The target is UPF0235 protein FJW79_00780, from Actinomycetota.

Target sequence: MAGMALPPEVVAPHPDGVVVTVWVVPGASRDEVVGRHGGALRVRVTAPADGGRANRAAAALVARALGGEGGTVISGRASRRKRVVVAGVSAAAAAMRLQSVIGDG

Starting nanobody, numbered sequentially along the chain: QVQLVESGGGLVQAGASLRLSCAASGSIYITELSVMGWYRQAPGKQRELVAAILTIAGDTNYADSVKGRFTISRDRAKNMVYLQMNSLKPEDTAVYYCNFNNWGGSPRLNSWGQGTQVTVSS

Here is the predicted structure of the unmutated complex.
């Protein structure tokens, strides 16, 4: 039974806070956290898909949603699927805040 | 597979109390990122969070509309989550759903119960 895939983590602990796996939709009509999409948090940003602007917008949006001090994309800068470090929030606190986001759907 | 069964709903007068229970069964894998919660949905409205609890740490979060009136708690040994609802108002009328979610590493995504009706008459 080797090779049975587990869903990727949406939230993981990080020394400075949390790492969040996100799926970023650029050029949207508004900034919003949409909900869970597989192993990622789906987010929409108004910023265009010119790598730096969408990345900064997505990181900021996720940091605000989780109540963190700031956000930084640490991988996936050229793809929609990204890893974002959000500072100043524990993984448990982030999980709690995400429950409010999922329930609004 | 986690199965959630709510109970304790009913018809009560404004000002009364009710206690909802949620029993979790099946293949339960609890981590520090596991959250249980109560949601409610009134007719024609979107489902909204009422209260949530971290299953291991016990930290809680409440919707502003229920703070001071509702208390969420859990019994980890029995895999139960409770919602004590005091000073009920007609606007609390809704179907109440139990939810379990594990945000880290778990193969489980999201589990919902079938709901229990709470009706508060004026």
């Amino acid at each position: 039974m080797a090779g049975m895939a587990l869903p990727p983590e949406v939230v993981a602990p990080h020394p400075d806070g949390v790492v969040v796996t996100v799926w970023v939709v650029p050029g949207a009509s508004r900034d919003e956290v949409v909900g869970r999409h597989g192993g990622a948090l789906r987010v929409r940003v108004t910023a265009p898909a010119d790598g730096g602007r969408a990345n900064r917008a997505a990181a900021a949006l996720v940091a605000r949603a989780l109540g963190g001090e700031g956000g930084t994309v640490i991988s996936g800068r050229a793809s929609r699927r990204k890893r974002v470090v959000v500072a100043g929030v524990s993984a448990a606190a982030a999980a709690m805040r995400l429950q409010s986001v999922i329930g609004d759907g | 597979q986690v199965q959630l069964v709510e109970s304790g709903g009913g018809l009560v007068q404004a000002g009364a109390s009710l206690r909802l229970s949620c029993a979790a069964s099946g293949s339960i894998y609890i981590t520090e990122l596991s959250v249980m919660g109560w949601y409610r949905q009134a007719p024609g409205k979107q489902r909204e969070l009422v209260a949530a609890i971290l299953t291991i740490a016990g930290d809680t979060n409440y919707a502003d509309s229920v703070k001071g009136r509702f208390t969420i708690s859990r019994d980890r040994a029995k895999n139960m989550v409770y919602l004590q609802m005091n000073s009920l108002k007609p606007e609390d009328t809704a179907v109440y759903y139990c939810n379990f979610n594990n945000w880290g590493g778990s193969p489980r995504l999201n589990s919902w119960g079938q709901g229990t009706q709470v009706t508060v008459s004026s």

Nothing here is measured in the lab; all structures and binding outcomes are computed predictions.

## Trial 1: V35Q

With V35Q, the predicted hold of the binder on the target loosens sharply. Binder Val35, in CDR1, packs against Ala95 and Gln99 on a target helix. The variant cannot be placed reliably, so its contacts are unknown, but a longer, polar side chain plausibly fits this spot poorly. The starting design remains the baseline.

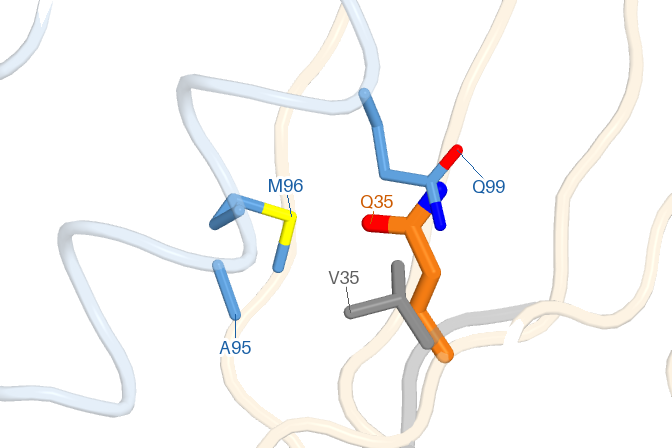
V35Q is laid onto the earlier pose near target Ala95, Met96 and Gln99, with the old side chain gray, the new one orange and target residues blue. Each close-up shows one of several predicted models, with close polar atoms joined by dashes; a bond that most other predictions lack is treated as absent in the text.

## Trial 2: A52L and W103L

For predicted binding, A52L with W103L is strongly detrimental. Binder Ala52, in CDR2, only grazes target Met96. Binder Trp103, in CDR3, pairs its backbone with target Val10 and Val11, packs against them and Arg36, Ala95, Leu98 and Ile102, and hydrogen-bonds to the Ala95 backbone. No dependable pose emerges. Losing the large ring is the likelier cause, though the edits are not separated. Both are dropped.

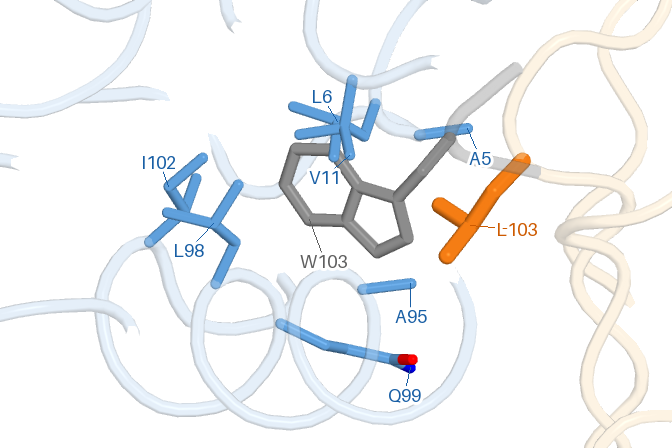
W103L is shown with target Val11, Ala95, Leu98, Gln99 and Ile102.

## Trial 3: G104S

The G104S variant is predicted to bind the target better. In CDR3, Gly104 only brushes target Glu9 and Val11, whereas serine packs against Glu9. Binder Leu33 gains contact with target Ala92, while binder Leu54 loses it and binder Asn61 slips off target Met96. These mixed changes do not clearly explain the gain. G104S enters the baseline.

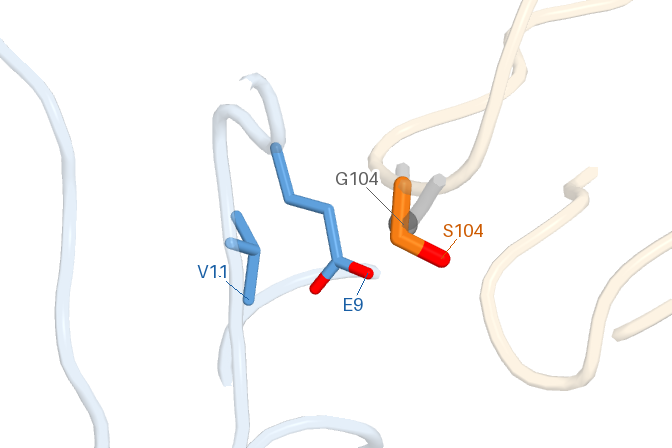
G104S is shown beside target Glu9 and Val11.

## Trial 4: T60S, N61M and N101D

Computationally, the binder carrying T60S, N61M and N101D binds very unfavorably compared with the baseline. Thr60 and Asn61, in CDR2, lie at the fringe of target Met96, while Asn101, in CDR3, hydrogen-bonds to target Arg36 and Gln99. Aspartate might pair with arginine, but it gives up the amide's hydrogen-bond donor. Without a trustworthy pose, no single edit can be blamed, and none is kept.

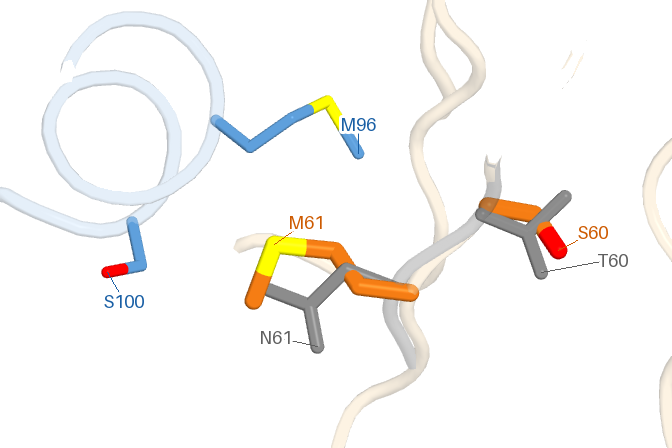
N61M and T60S are laid onto the earlier pose near target Met96 and Ser100.

## Trial 5: L33I, L54W and T60R

With L33I, L54W and T60R, the modelled hold on the target weakens greatly. Binder Leu33, in CDR1, rests on target Val11, Ala91 and Ala92. In CDR2, Leu54 packs against target Met96 and Thr60 skims it. The variant's placement is uncertain. Tryptophan and arginine may crowd the helix, but that is an inference, and all three edits are discarded.

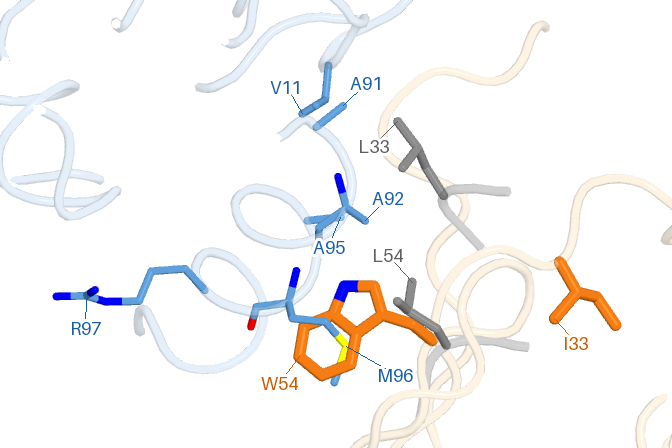
L54W and L33I are laid onto the earlier pose near target Val11, Ala91, Ala92 and Met96.

## Trial 6: L33T and R108Y

For binding to the target, L33T with R108Y is predicted to be beneficial. Binder Arg108, in CDR3, holds a positive charge close to target Arg36. Tyrosine removes that repulsion, packs against target Val10 and Arg36, and hydrogen-bonds to Arg36. The smaller binder Thr33 keeps target Ala91 and trades Val11 and Ala92 for Ala95. Charge relief is an appealing explanation, though neither edit is tested alone. Both join the baseline.

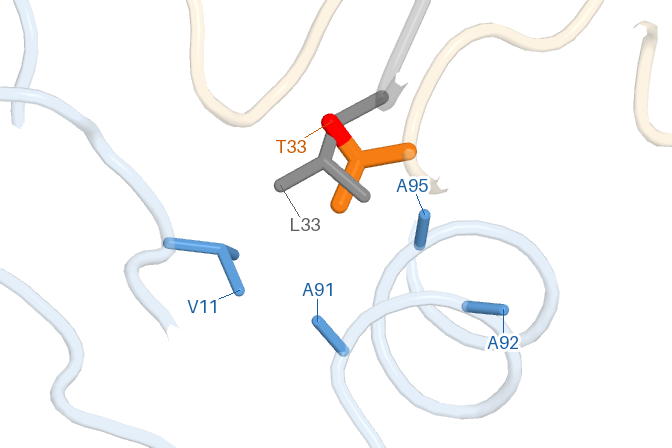
L33T is shown with target Val11, Ala91, Ala92 and Ala95.

## Trial 7: S104Y

The S104Y variant binds the target worse in the prediction. Binder Ser104 now sits only lightly against target Glu9 and Val11, and tyrosine reaches Glu9, Ala12 and Pro13. However, binder Asn99 and Asn101 lose their hydrogen bonds to target Gln99, and binder Trp103 loses its bond to the target Ala95 backbone. The bulky ring seems to gain surface at the cost of CDR3's seating. Serine stays.

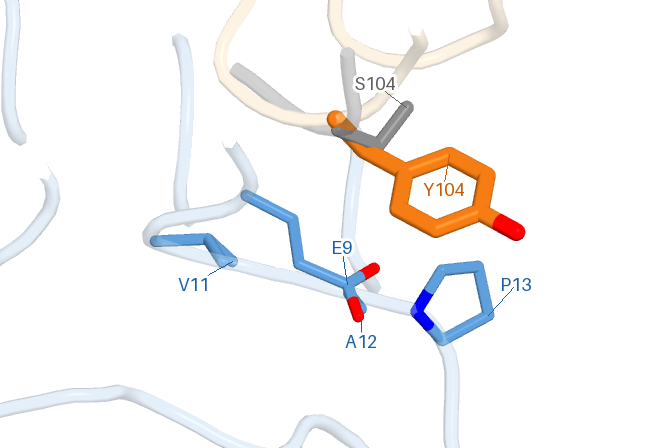
S104Y is shown with target Glu9, Val11, Ala12 and Pro13.

## Trial 8: I56L and L109E

Computationally, the binder carrying I56L and L109E binds comparably to the baseline. Binder position 56, in CDR2, has no lasting target contact with either residue. In CDR3, Leu109 has none either, and glutamate only grazes target Arg36, without a salt bridge. Both positions appear peripheral, and neither edit is adopted.

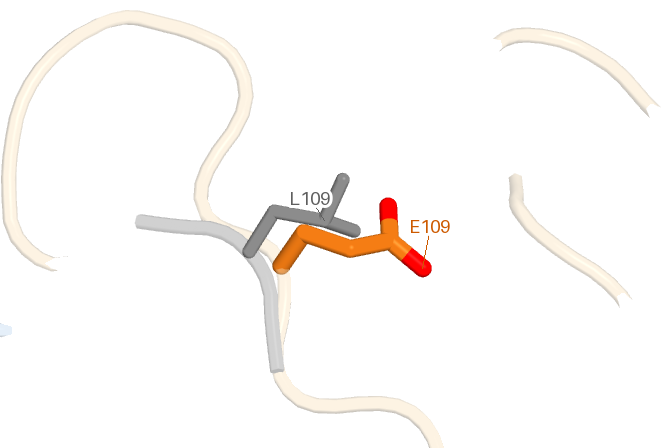
L109E is shown with no target residue near enough to draw.

## Trial 9: N101Q and W103F

With N101Q and W103F, the predicted hold on the target is much looser. Binder Gln101 still hydrogen-bonds to target Arg36 but lets go of Gln99. Binder Phe103 keeps the backbone pairing and most of the packing, yet loses target Ile102 and the hydrogen bonds to Ala95 and Gln99. Phenylalanine is smaller than tryptophan and has no ring NH to donate, which may matter, though the edits are confounded. Both are dropped.

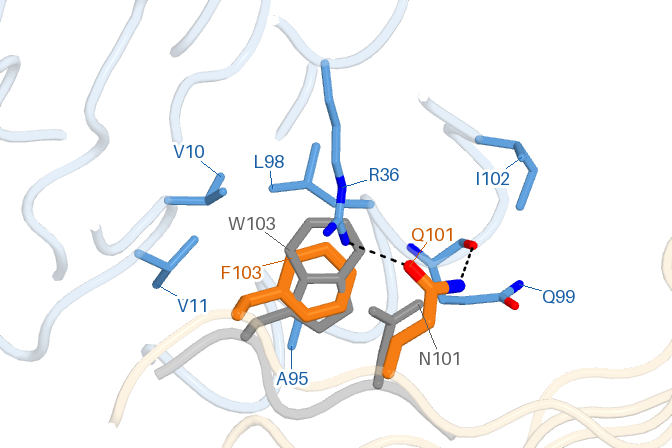
W103F and N101Q are shown with target Val10, Val11, Arg36, Ala95, Gln99 and Ile102.

## Trial 10: L54V and S106G

For modelled binding, L54V with S106G is detrimental. Binder Val54 packs against target Ala92 and Met96, as leucine does. In CDR3, Ser106 hydrogen-bonds to the backbone of target Pro7, and glycine gives up that bond. The missing hydroxyl and a more flexible loop could explain the decline, as could the shorter side chain at 54. The baseline stands.

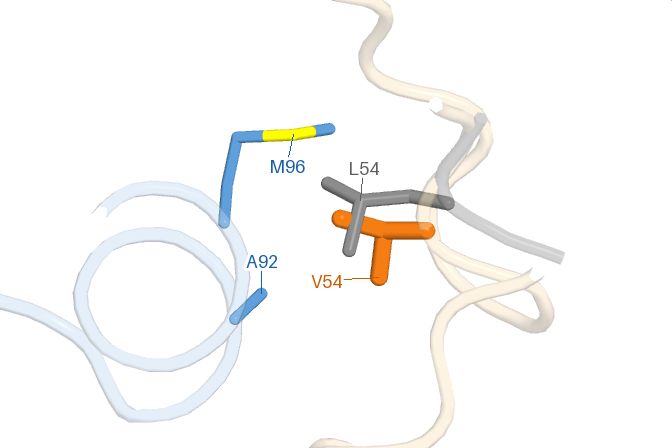
L54V is shown against target Ala92 and Met96.

## Trial 11: W103I

The W103I variant is predicted to bind the target far worse, and it has no reliable pose. This single edit isolates binder Trp103, whose ring lies among target Val10, Val11, Arg36, Ala95, Leu98, Gln99 and Ile102. Hydrophobicity alone is apparently insufficient: isoleucine offers neither the broad, flat surface nor a side-chain hydrogen bond. Tryptophan stays.

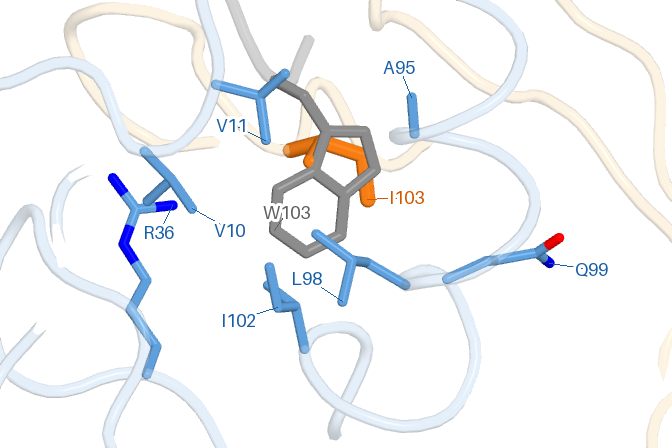
W103I is shown among target Val10, Val11, Arg36, Ala95, Leu98, Gln99 and Ile102.

## Trial 12: P107V and N110V

Computationally, the binder carrying P107V and N110V binds unfavorably compared with the baseline. In CDR3, Pro107 packs against target Pro7 and Asn110 against target Arg36. Valine loses the first contact and scarcely maintains the second, and binder Tyr108 comes off target Val10. Proline may also help shape the loop. Neither edit is kept.

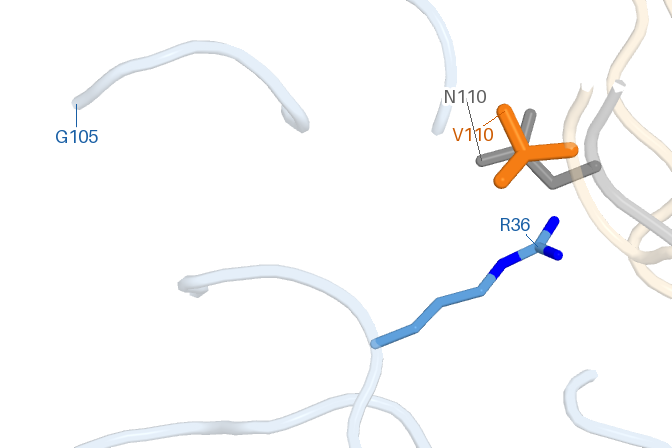
N110V is shown near target Arg36 and Gly105.

## Trial 13: W103T and G105K

With W103T and G105K, the computed hold on the target loosens severely. Threonine is far too small to cover the surface that binder Trp103 occupies. Binder Gly105 lies loosely beside target Pro8 and Glu9, where lysine might find an opposite charge, but no credible pose forms to show it. Losing tryptophan could account for the whole result. Both edits are discarded.

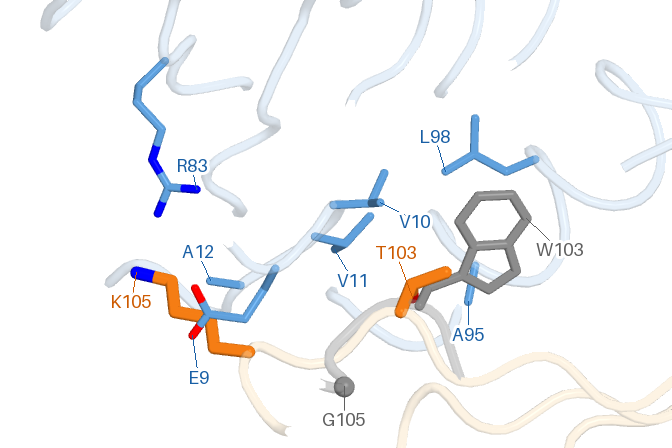
W103T and G105K are laid onto the earlier pose near target Glu9, Val10, Val11, Ala95 and Leu98.

## Trial 14: E32M and A52L

For predicted binding, E32M with A52L is about neutral. Binder position 32, in CDR1, shifts from target Ala91 to Ala92, and binder Leu52 extends its packing from target Met96 to Gln99 and Ser100. Binder Tyr39 and Trp103 lose their hydrogen bonds to the helix backbone, perhaps cancelling the gain. Leucine's tolerance here points to W103L as the main problem in trial 2. The baseline is unchanged.

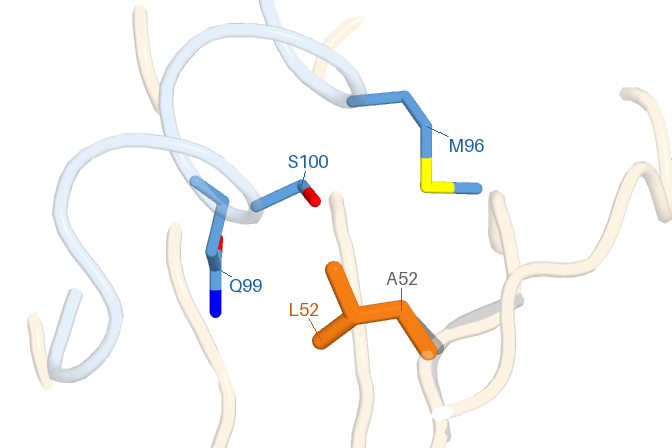
A52L is shown with target Met96, Gln99 and Ser100.

## Trial 15: T55L, S104G and L109E

The variant with T55L, S104G and L109E is predicted to bind the target better. Binder positions 55, in CDR2, and 109 make no steady target contact before or after, and the restored Gly104 skims target Glu9 and Val11 just as serine does. Binder Thr33 gains packing on target Val11 while binder Trp103 loses it. The contacts do not explain the improvement. All three edits enter the baseline, undoing G104S.

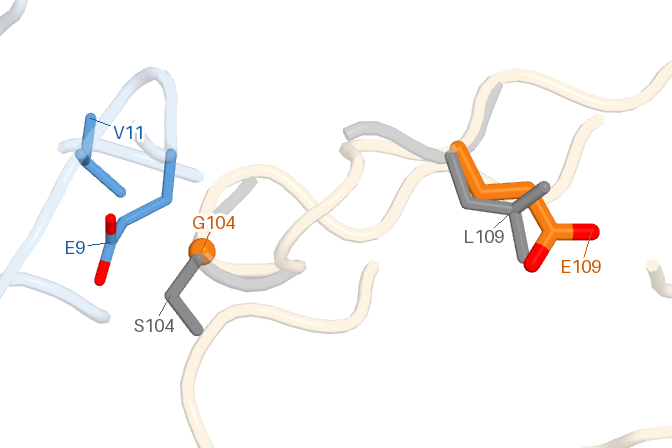
S104G and L109E are shown with target Glu9 and Val11.

## Trial 16: V35L, D59Q and Y108N

Computationally, the binder carrying V35L, D59Q and Y108N compares unfavorably with the baseline. Binder Leu35 keeps valine's contacts with target Ala95, Met96 and Gln99, and position 59, in CDR2, stays marginal. Binder Tyr108 packs against target Val10, Arg36 and Gly39, which asparagine only brushes. This suggests, without isolating it, that the ring contributes more than the absence of positive charge. No edit is retained.

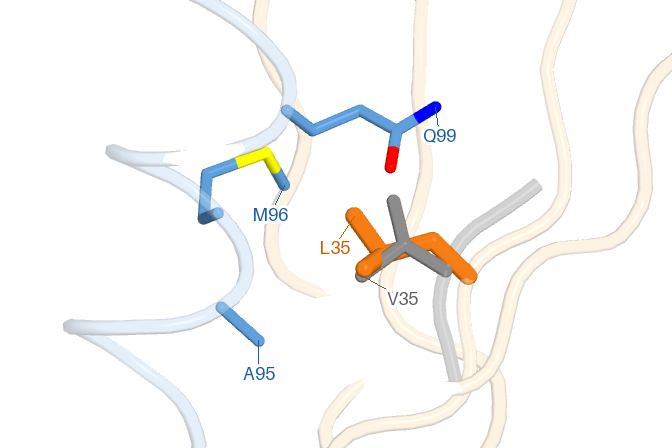
V35L is shown against target Ala95, Met96 and Gln99.

## Trial 17: G104R and G105A

With G104R and G105A, the predicted hold on the target slackens markedly. Both binder glycines lie lightly against target Glu9. The variant adopts a different pose, with Arg104 against target Gly67 and Ala105 making no stable contact. The turn after binder Trp103 may need small, flexible residues, so both glycines stay.

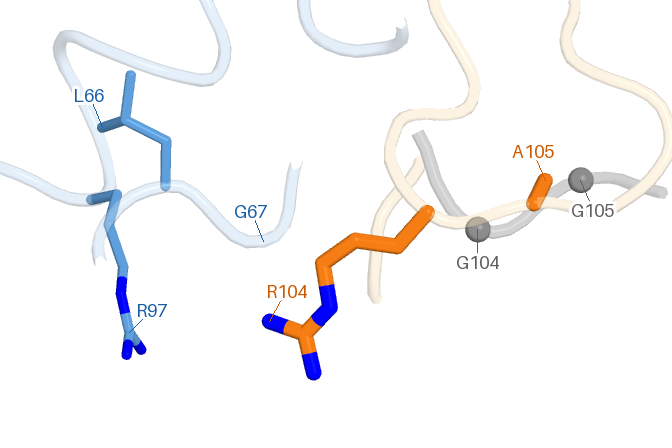
G104R and G105A are shown near target Leu66, Gly67 and Arg97, with the old binder laid onto the new pose.

## Trial 18: S106T

For binding to the target, S106T is computed to be roughly neutral. Binder Ser106 packs against target Leu6 and hydrogen-bonds to the Pro7 backbone, whereas threonine packs against Glu9 instead. Binder Asn101 regains its hydrogen bond to target Gln99, which may compensate. The bond to Pro7 therefore looks dispensable here, but the edit is not adopted.

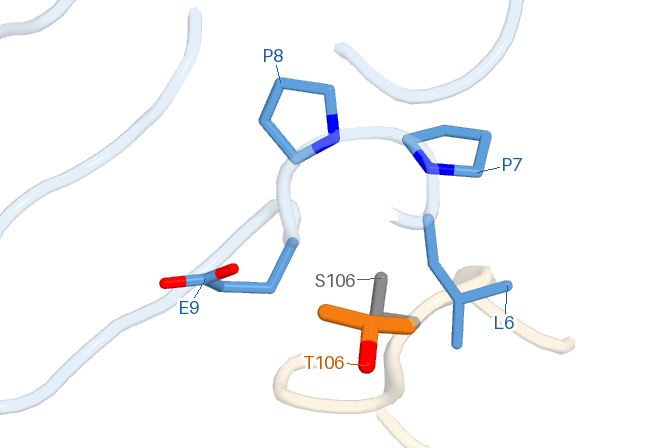
S106T is shown beside target Leu6, Pro7, Pro8 and Glu9.

## Trial 19: W103F and S106Y

The variant with W103F and S106Y is predicted to bind the target much worse. Binder Phe103 loses backbone pairing with target Val11, packing on Arg36, and the hydrogen bonds to Ala95 and Gln99. Binder Tyr106 rests on target Pro7 without serine's hydrogen bond. As in trial 9, phenylalanine seems a poor substitute, although again it is not tested alone. Both edits are dropped.

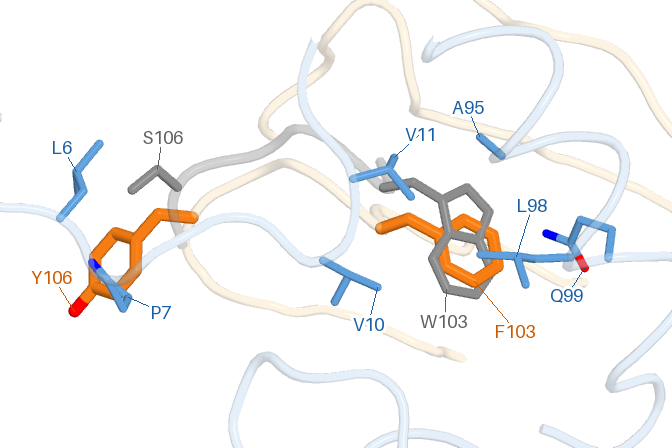
W103F and S106Y are shown with target Leu6, Pro7, Val10, Val11, Ala95 and Gln99.

## The resulting design

The best design is the baseline from trial 15, carrying L33T, T55L, R108Y and L109E. It is predicted to bind far better than the start, with a confidently modelled interface.

Final sequence: QVQLVESGGGLVQAGASLRLSCAASGSIYITETSVMGWYRQAPGKQRELVAAILLIAGDTNYADSVKGRFTISRDRAKNMVYLQMNSLKPEDTAVYYCNFNNWGGSPYENSWGQGTQVTVSS

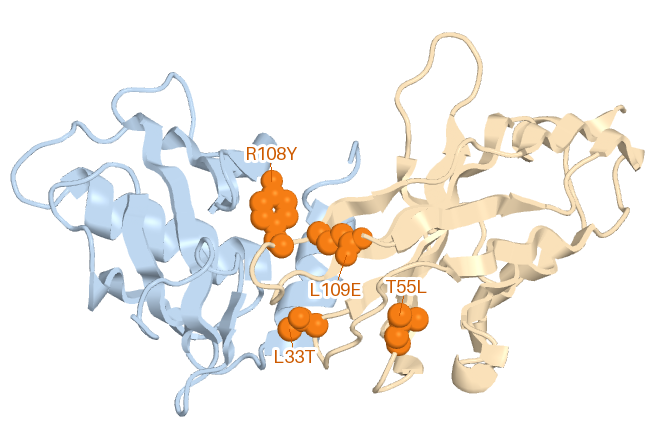
The final complex is shown with the target pale blue, the binder pale orange and side chains that differ from the start as orange spheres.

## What this target wants

Above all, the predictions favor tryptophan at binder position 103, pairing its backbone with target Val10 and Val11 and setting its ring among Val10, Arg36, Ala95, Leu98 and Ile102. Every variant replacing it fares far worse. Beside target Arg36, they favor a neutral aromatic residue, binder Tyr108, with Asn110 packing nearby. The intervening loop does best with small residues at 104 to 106 and proline at 107.

Along the target helix from Ala91 to Ser100, the favored binder side chains are compact or aliphatic: Thr33, Val35, Leu49, Ala52 and Leu54. Binder Tyr39 and Asn99 supply hydrogen bonds to target Gln99, and binder Asn61 supplies one to target Ser100.

The predictions argue against glutamine at binder position 35 and bulk at 104. Less certainly, since these edits come in combinations, they also argue against positive charge at 108, tryptophan at 54 and replacing Asn101. Extra contact is not favored when it unseats CDR3.